Nanobody variants against a B12-binding domain protein

The target was a B12-binding domain-containing protein from Thermoplasmata, possibly a single domain of a longer chain. Its binding site combined helical residues, among them F13, L20, L21, E54, L58, Y103 and A150, with loops around N51 and H52, Q100, G130 to I133, and F146 to S149. All structures and effects described here came from computation, and none was measured in an experiment.

Target sequence: MSDPRLDALMSEFESGRVPLLQFIRSAKDILDSMDEGLEIIGKAYVGSFGNHTEGRDLMSCLLRISGFETVVADRHVSVETMIKSCAEDPTIDVLCLSVQTTYDCPSLYDLEELLEEAGIRDRLIVNVGGAAINEFLAEKMGSDVFSRSAVESTRLIKEKVLERKGL

Starting nanobody sequence: QVQLVQSGGGLVQAGGSLRLSCAASVRTFSDLILGWYRQAPGKQRELVADISVDGSTSYADSGKGRFTISRDNAKNTVYLQMNRLKPEDTAVYYCHALNPWFGGLQAWGQGTQVTVSS

A model of the two together, with the target as the first chain:
Amino acid sequence: MSDPRLDALMSEFESGRVPLLQFIRSAKDILDSMDEGLEIIGKAYVGSFGNHTEGRDLMSCLLRISGFETVVADRHVSVETMIKSCAEDPTIDVLCLSVQTTYDCPSLYDLEELLEEAGIRDRLIVNVGGAAINEFLAEKMGSDVFSRSAVESTRLIKEKVLERKGL
Amino acid sequence: QVQLVQSGGGLVQAGGSLRLSCAASVRTFSDLILGWYRQAPGKQRELVADISVDGSTSYADSGKGRFTISRDNAKNTVYLQMNRLKPEDTAVYYCHALNPWFGGLQAWGQGTQVTVSS
Repeated sequence: MSDPRLDALMSEFESGRVPLLQFIRSAKDILDSMDEGLEIIGKAYVGSFGNHTEGRDLMSCLLRISGFETVVADRHVSVETMIKSCAEDPTIDVLCLSVQTTYDCPSLYDLEELLEEAGIRDRLIVNVGGAAINEFLAEKMGSDVFSRSAVESTRLIKEKVLERKGL
Repeated sequence: QVQLVQSGGGLVQAGGSLRLSCAASVRTFSDLILGWYRQAPGKQRELVADISVDGSTSYADSGKGRFTISRDNAKNTVYLQMNRLKPEDTAVYYCHALNPWFGGLQAWGQGTQVTVSS
């Protein structure tokens, strides 16, 4: 289900007419003002590594627009803590992680193994993205999707969740 | 496309100060994550400082307390103020910009030599 205000905002963002921080604020304002809200199709845990949270915040907004509830990890939360949070909430369908610099990539080399050890890998659609991530690294880290566009990544995540749920 | 043009390096005595500048040719400067890296001879390029879109800053331990990164969005410029310089700060310094919503989109400045004499 779409909202005309969100559709217009998305178009402006994709065309570069709205700066990133303004997009995030406007999207939150529209989402928070909706009487009935969007139909919820799933729940996503959204985190980031290093000092840059822009990717985390952008993906949280895009996922909410797409029908996901989001849990947003605070700055500097460890990958182990994020996995524990996902394990403790079986309603989480998506783990979405943002890495902007190559300095932060080593935090994620063991991600898929850690998810398997926690017994939750098969439940999750995993997205690892951000400026430091190319297709090779995304596959190595166990990401189920890859795109150079945050908007396209969100679409792919939604497709995978709907497929898993038989919709 | 982003072009980054650096200025402000040079030779300075230990204990001195320098301010590096990096001007960007781009319409969307305010959306960029900006940083300063350095590379000494025979070493890998390392992060010195970065500044987020919202202005939040972070520093490598080697320069923490001595270096300050800042941005002026009206002038499309990022700065590195370096105080109490040491000979070990001698390196080529590079400014760096990336757009957080376009994975892999990065730009580097041309580099500027900073030499700190003992």

Residues are numbered sequentially along each chain, not by an antibody scheme, and all substitutions were in the binder. The starting nanobody, which was the first working design, reached the target mainly through its three variable loops. CDR1 lay against target L20, H52 and E54, CDR2 against L21, N51, H52 and E54, and CDR3 against F13, L20, E54, L58, A131 and R148.

Variant 1 combined I33N in CDR1 with S58Y in CDR2 and ranked far worse. Binder I33 had packed against target H52 and E54, and binder S58 against target N51. The variant could not be placed reliably, so its contacts were unknown. Asparagine may have offered too little nonpolar surface, or tyrosine may have been too bulky beside N51.

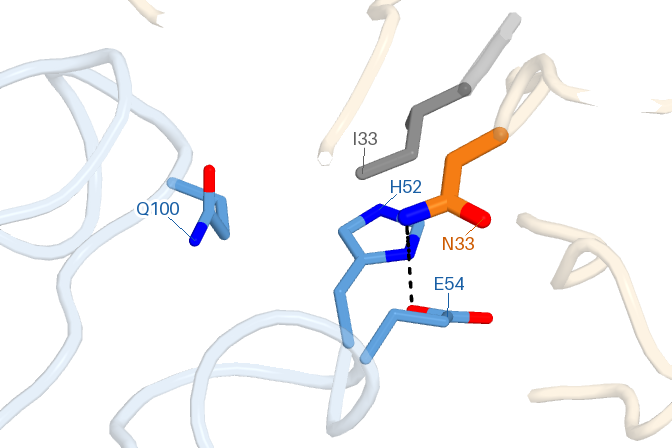
I33N near target H52, E54 and Q100, with the old side chain in gray, the new one in orange and target residues in blue. Dashes in these pictures mark polar contacts in a single prediction; the text counts only contacts that most of the models share.

Variant 2 carried D50E and S52P in CDR2 and G103L in CDR3. Computed binding went down sharply, and no dependable pose emerged. Binder D50 and S52 had both hydrogen-bonded to target H52, while binder G103 had paired its backbone with that of target R148. Glutamate extends the acid by a carbon and proline has no hydroxyl, so the bonds to the histidine were plausible casualties.

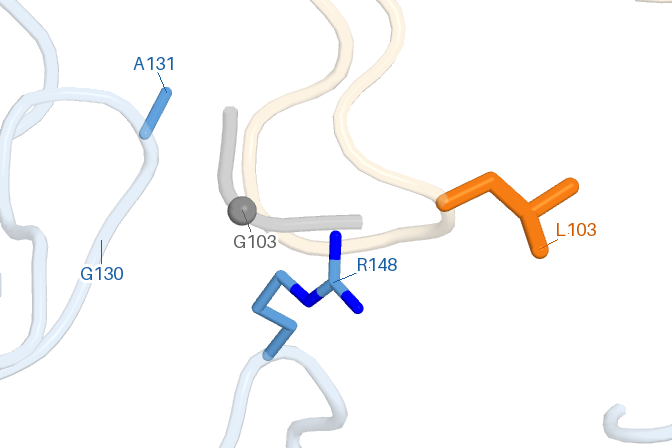
G103L near target G130, A131 and R148, with the variant laid onto the earlier design's pose.

With I33V, L98P and G103L, variant 3 came out behind in the prediction. Its position on the target was uncertain. Valine shortened the side chain that had faced target H52 and E54, and proline replaced a CDR3 leucine that had rested on target A131. Proline also restricts the backbone, which could have reshaped the loop, although any of the three substitutions might have been responsible.

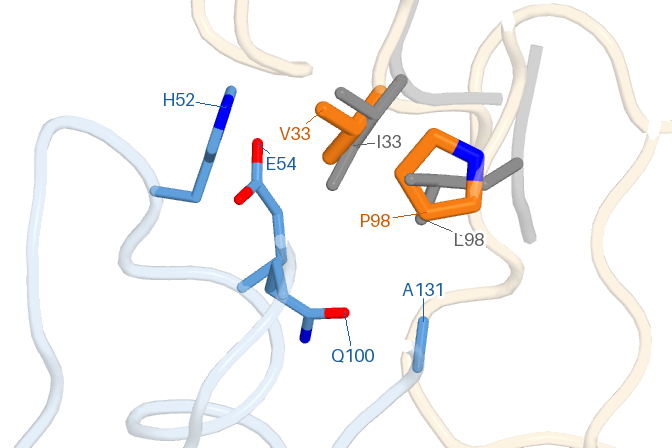
I33V and L98P with target H52, E54, Q100 and A131.

Variant 4, made of D31L, F102D and G103Y, underperformed badly in silico. In CDR1, binder D31 had packed on target L20 and hydrogen-bonded to its backbone, a bond that a leucine side chain cannot make. Binder F102 had only grazed target R148, and tyrosine added a large ring where G103 had approached the R148 backbone. Without a trustworthy pose, these possible costs could not be told apart.

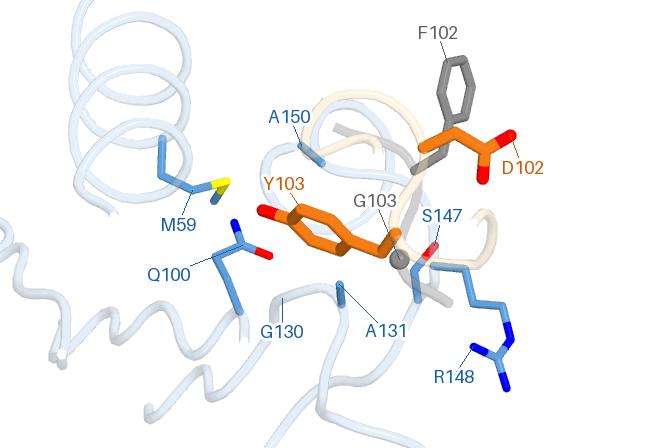
G103Y and F102D among target residues including G130, A131, R148 and A150.

Variant 5 paired L98S with G103D in CDR3 and ranked better. Binder position 98 traded packing on target A131 for a hydrogen bond to target Q100, whose amide is a natural partner for a hydroxyl. Binder D103 lost the glycine's backbone bond and only brushed target R148 and S149. Nearby, binder P100 gained target L20, and binder W101 left target F13 and picked up M59 and N127. The benefit may have come from the new polar bond or from this resettling of the loop. Both substitutions were carried into the working design.

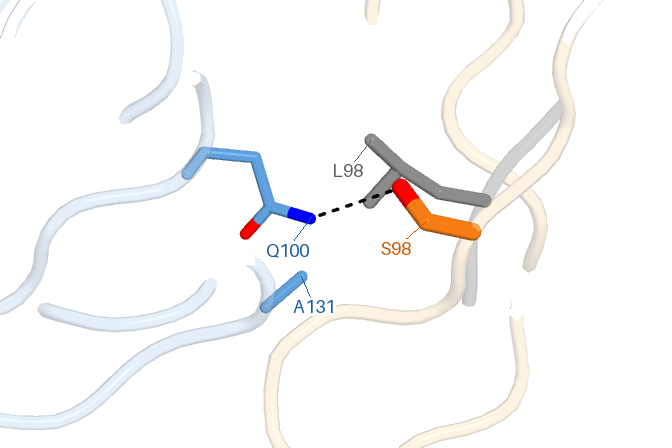
L98S beside target Q100 and A131.

For variant 6, with D31V and I33T in CDR1, the predicted effect was strongly negative. In the working design, binder D31 touched target P19 and L20 and kept its bond to the L20 backbone, while binder I33 lay against target H52, E54 and Q100. No reliable complex was obtained. Valine could not supply that bond and threonine was smaller and more polar than isoleucine, so the loop probably lost some of its hold.

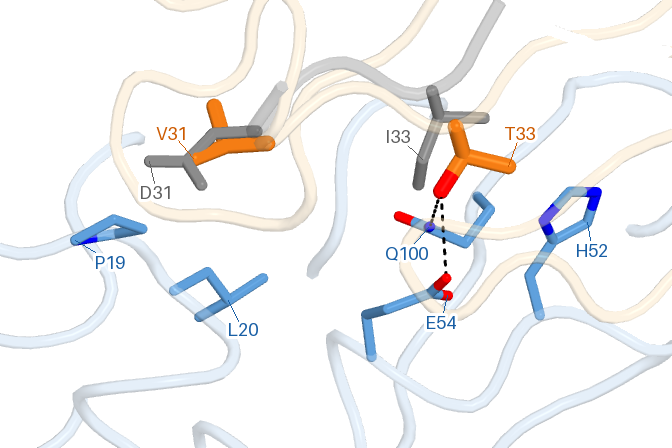
I33T and D31V with target P19, L20, H52, E54 and Q100.

Variant 7 introduced R27K, S52D and D103L and fell far behind in the prediction, with no settled pose. Binder R27 in CDR1 had made no lasting contact, and binder D103 had only skimmed target R148 and S149. Binder S52, however, had hydrogen-bonded to target H52. An aspartate there would have put another negative charge near binder D50 and target E54, a possible source of repulsion.

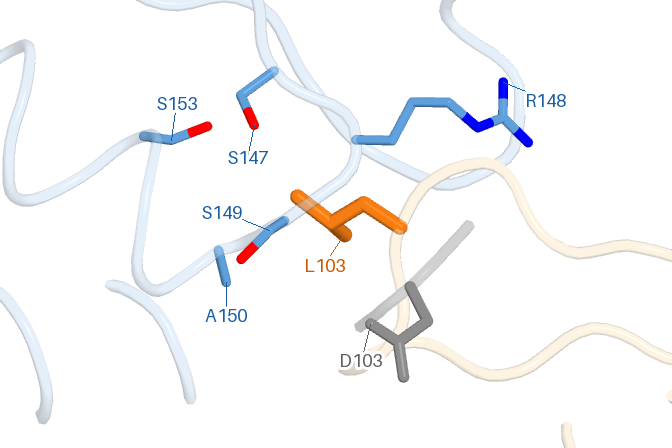
D103L near target S147, R148, S149, A150 and S153, with the variant laid onto the earlier design's pose.

Variant 8 changed CDR3 by S98R, N99D and Q106E, and computed binding dropped steeply. Where serine had bonded to target Q100, binder R98 bonded to that residue's backbone and packed on Q100 and A131. Position 99 remained marginal, but binder E106 lost the bond Q106 had made to the target A131 backbone, consistent with a carboxylate lacking the amide's hydrogen-bond donor. Binder W101 also lost target N127 and its backbone bond with A150, and binder F102 left target F13. The arginine's local gains apparently did not offset the losses along the loop.

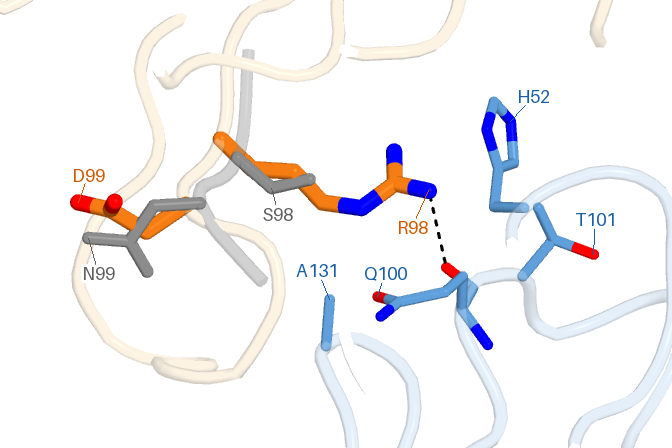
S98R and N99D with target H52, Q100, T101 and A131.

Variant 9 altered CDR2 through D50E, S52D and S58G. It ranked far worse and could not be positioned with confidence. Both binder side chains that had hydrogen-bonded to target H52 were replaced, and glycine removed the side chain that had touched target N51. As with variant 2, the result suggested that the area around H52 was sensitive to the length and placement of polar groups.

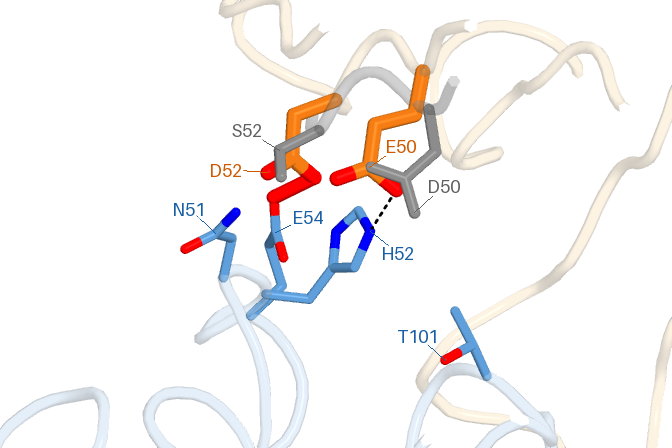
S52D and D50E near target N51, H52, E54 and T101.

D31Y, S52N and P100R made up variant 10, which underperformed by a wide margin in silico. The original residues had bonded to the target L20 backbone, bonded to target H52, and packed on target L20 and E54, respectively. The prediction left the new arrangement unresolved. Although arginine could in principle pair with E54, it may have been a poor replacement for a compact ring that stiffened CDR3.

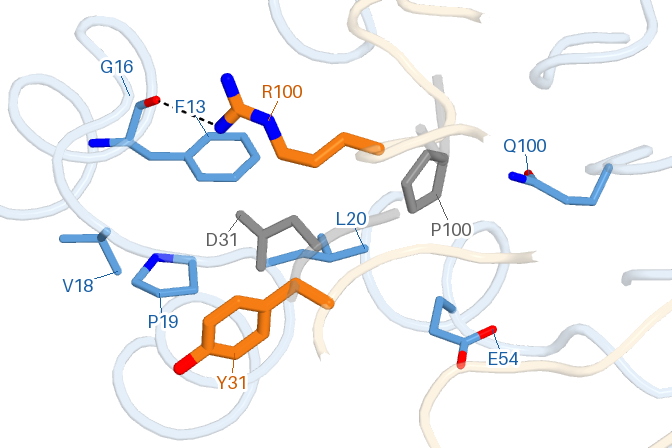
P100R and D31Y among target residues including F13, P19, L20 and E54.

Variant 11 contained I33A, S98G and G104I, and the predicted effect was negative. Binder A33 still reached target H52 but no longer E54 or Q100, and binder G98 lost the hydrogen bond to target Q100. Binder I104 added packing on target A131 and kept the backbone pairing with R148, but lost the glycine's other bond to that residue. Binder D50 gained a bond to target N51, while binder W101 lost target N127 and A150. The shorter side chains probably left the area around Q100 underfilled.

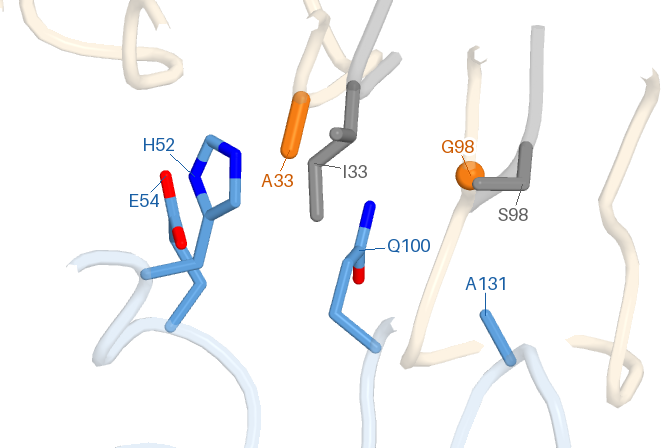
I33A and S98G with target H52, E54, Q100 and A131.

Variant 12, with R27N, I33L and W101F, ranked about level with the working design, which was retained. Binder position 27 still made no persistent contact, and L33 covered the same target residues as isoleucine. Binder W101 had lain against target M59, S98, N127, G129, G130 and A150. In a shifted pose, F101 instead packed on target F13, L58, S149 and V151, keeping the backbone bond with A150. Binder D50 switched its hydrogen bond from target H52 to N51, and framework R45 met target Y103. Gains and losses seemed to balance, suggesting that tryptophan was not essential.

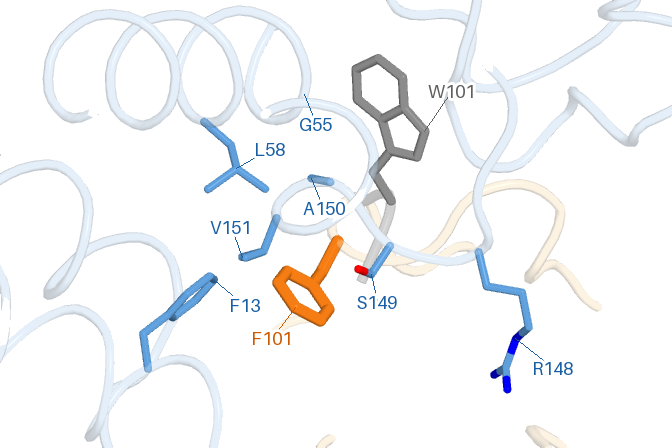
W101F among target residues including F13, L58, S149, A150 and V151.

In variant 13, R27L, I33Y and W101F sent computed binding far down. Binder L27 stayed clear of the target, and F101 sat much as in variant 12, though without target L58. Binder Y33 kept the isoleucine's packing partners and added hydrogen bonds to target E54 and the E54 and G55 backbone. However, the pose moved, and the bonds from binder S52 to target H52, V53 to E54 and S98 to Q100 disappeared. Since W101F had been tolerated in variant 12, the bulky tyrosine was the likelier cause, perhaps making its own bonds at its neighbors' expense.

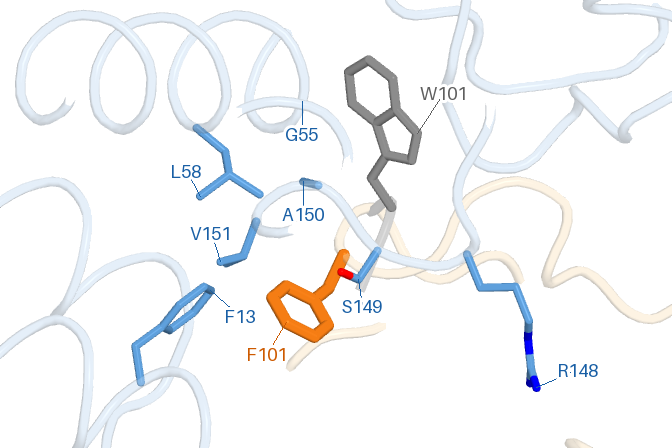
W101F with target F13, G55, L58, R148, S149, A150 and V151.

Variant 14 brought together I33T, S98K and P100L and came out far behind in the prediction. It yielded no credible pose. The substitutions shrank the side chain facing target H52, E54 and Q100, replaced the hydroxyl bonded to Q100 with a long charged chain, and removed the proline lying on target L20 and E54. Any of these could have disturbed the fit.

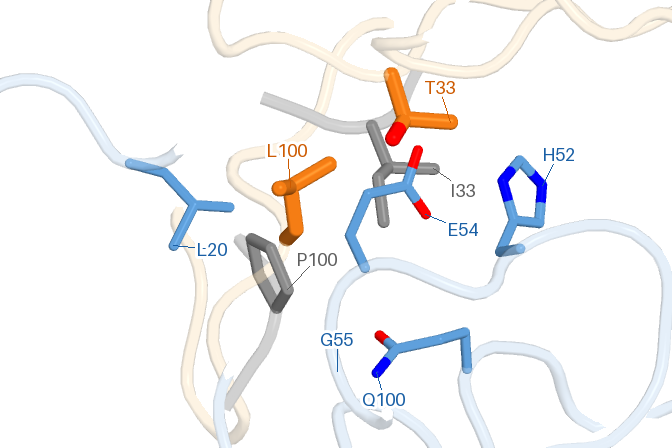
P100L and I33T near target L20, H52, E54, G55 and Q100.

Variant 15 combined S56L and S58N in CDR2 with W101Q in CDR3 and greatly outperformed the working design in silico. Binder position 56 went from brushing target N51 to brushing R75, and N58 packed on N51 as serine had. Binder Q101 gave up the tryptophan's packing partners for target F13 and L58 but preserved the backbone bond with A150. The pose shifted, so that binder F102 moved from target F13 to S149, and binder D103 packed on target G129 and bonded to the G130 backbone. The bond from binder S98 to target Q100 and one from binder G104 to target R148 were lost. The slimmer glutamine may have let CDR3 seat more closely, but no substitution was tested alone. All three were kept.

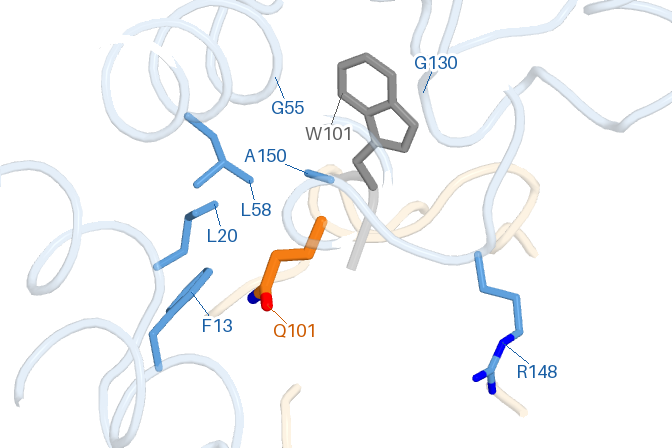
W101Q among target residues including F13, L58, G130, R148 and A150.

Variant 15 was the best design overall. With S56L, S58N, L98S, W101Q and G103D, it ranked far better than the starting nanobody, and its interface was predicted with confidence.

Final nanobody sequence: QVQLVQSGGGLVQAGGSLRLSCAASVRTFSDLILGWYRQAPGKQRELVADISVDGLTNYADSGKGRFTISRDNAKNTVYLQMNRLKPEDTAVYYCHASNPQFDGLQAWGQGTQVTVSS

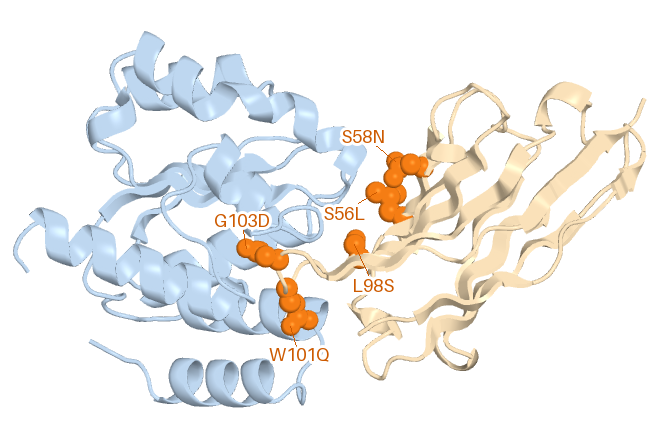
The whole final complex, with the target in pale blue, the binder in pale orange and the side chains that differ from the start as orange spheres.

For this target, the predictions favored a CDR3 that bonded extensively to the target backbone. In the final design, binder Q101 paired with target A150, D103 with G130 and R148, and G104 with G130, A131 and I133. The favored loop had a small polar residue at 98, proline at 100 against target L20 and E54, glutamine at 101 against F13 and L58, phenylalanine at 102 against S149, and aspartate at 103 against G129 and F146.

Elsewhere, the predictions favored binder D31 at the target L20 backbone, a medium aliphatic side chain at 33 against H52, E54 and Q100, and short polar residues, D50 and S52, near H52. Binder V53 held target L21 and E54, N58 met N51, and framework Y37 and R45 packed on target Y103. Variants ranked lower when they replaced binder D31, D50, S52 or P100, put a smaller or aromatic residue at 33, a long basic one at 98, or a large hydrophobic one at 103. Because these substitutions always came in combination, they are patterns to be wary of and not established individual effects.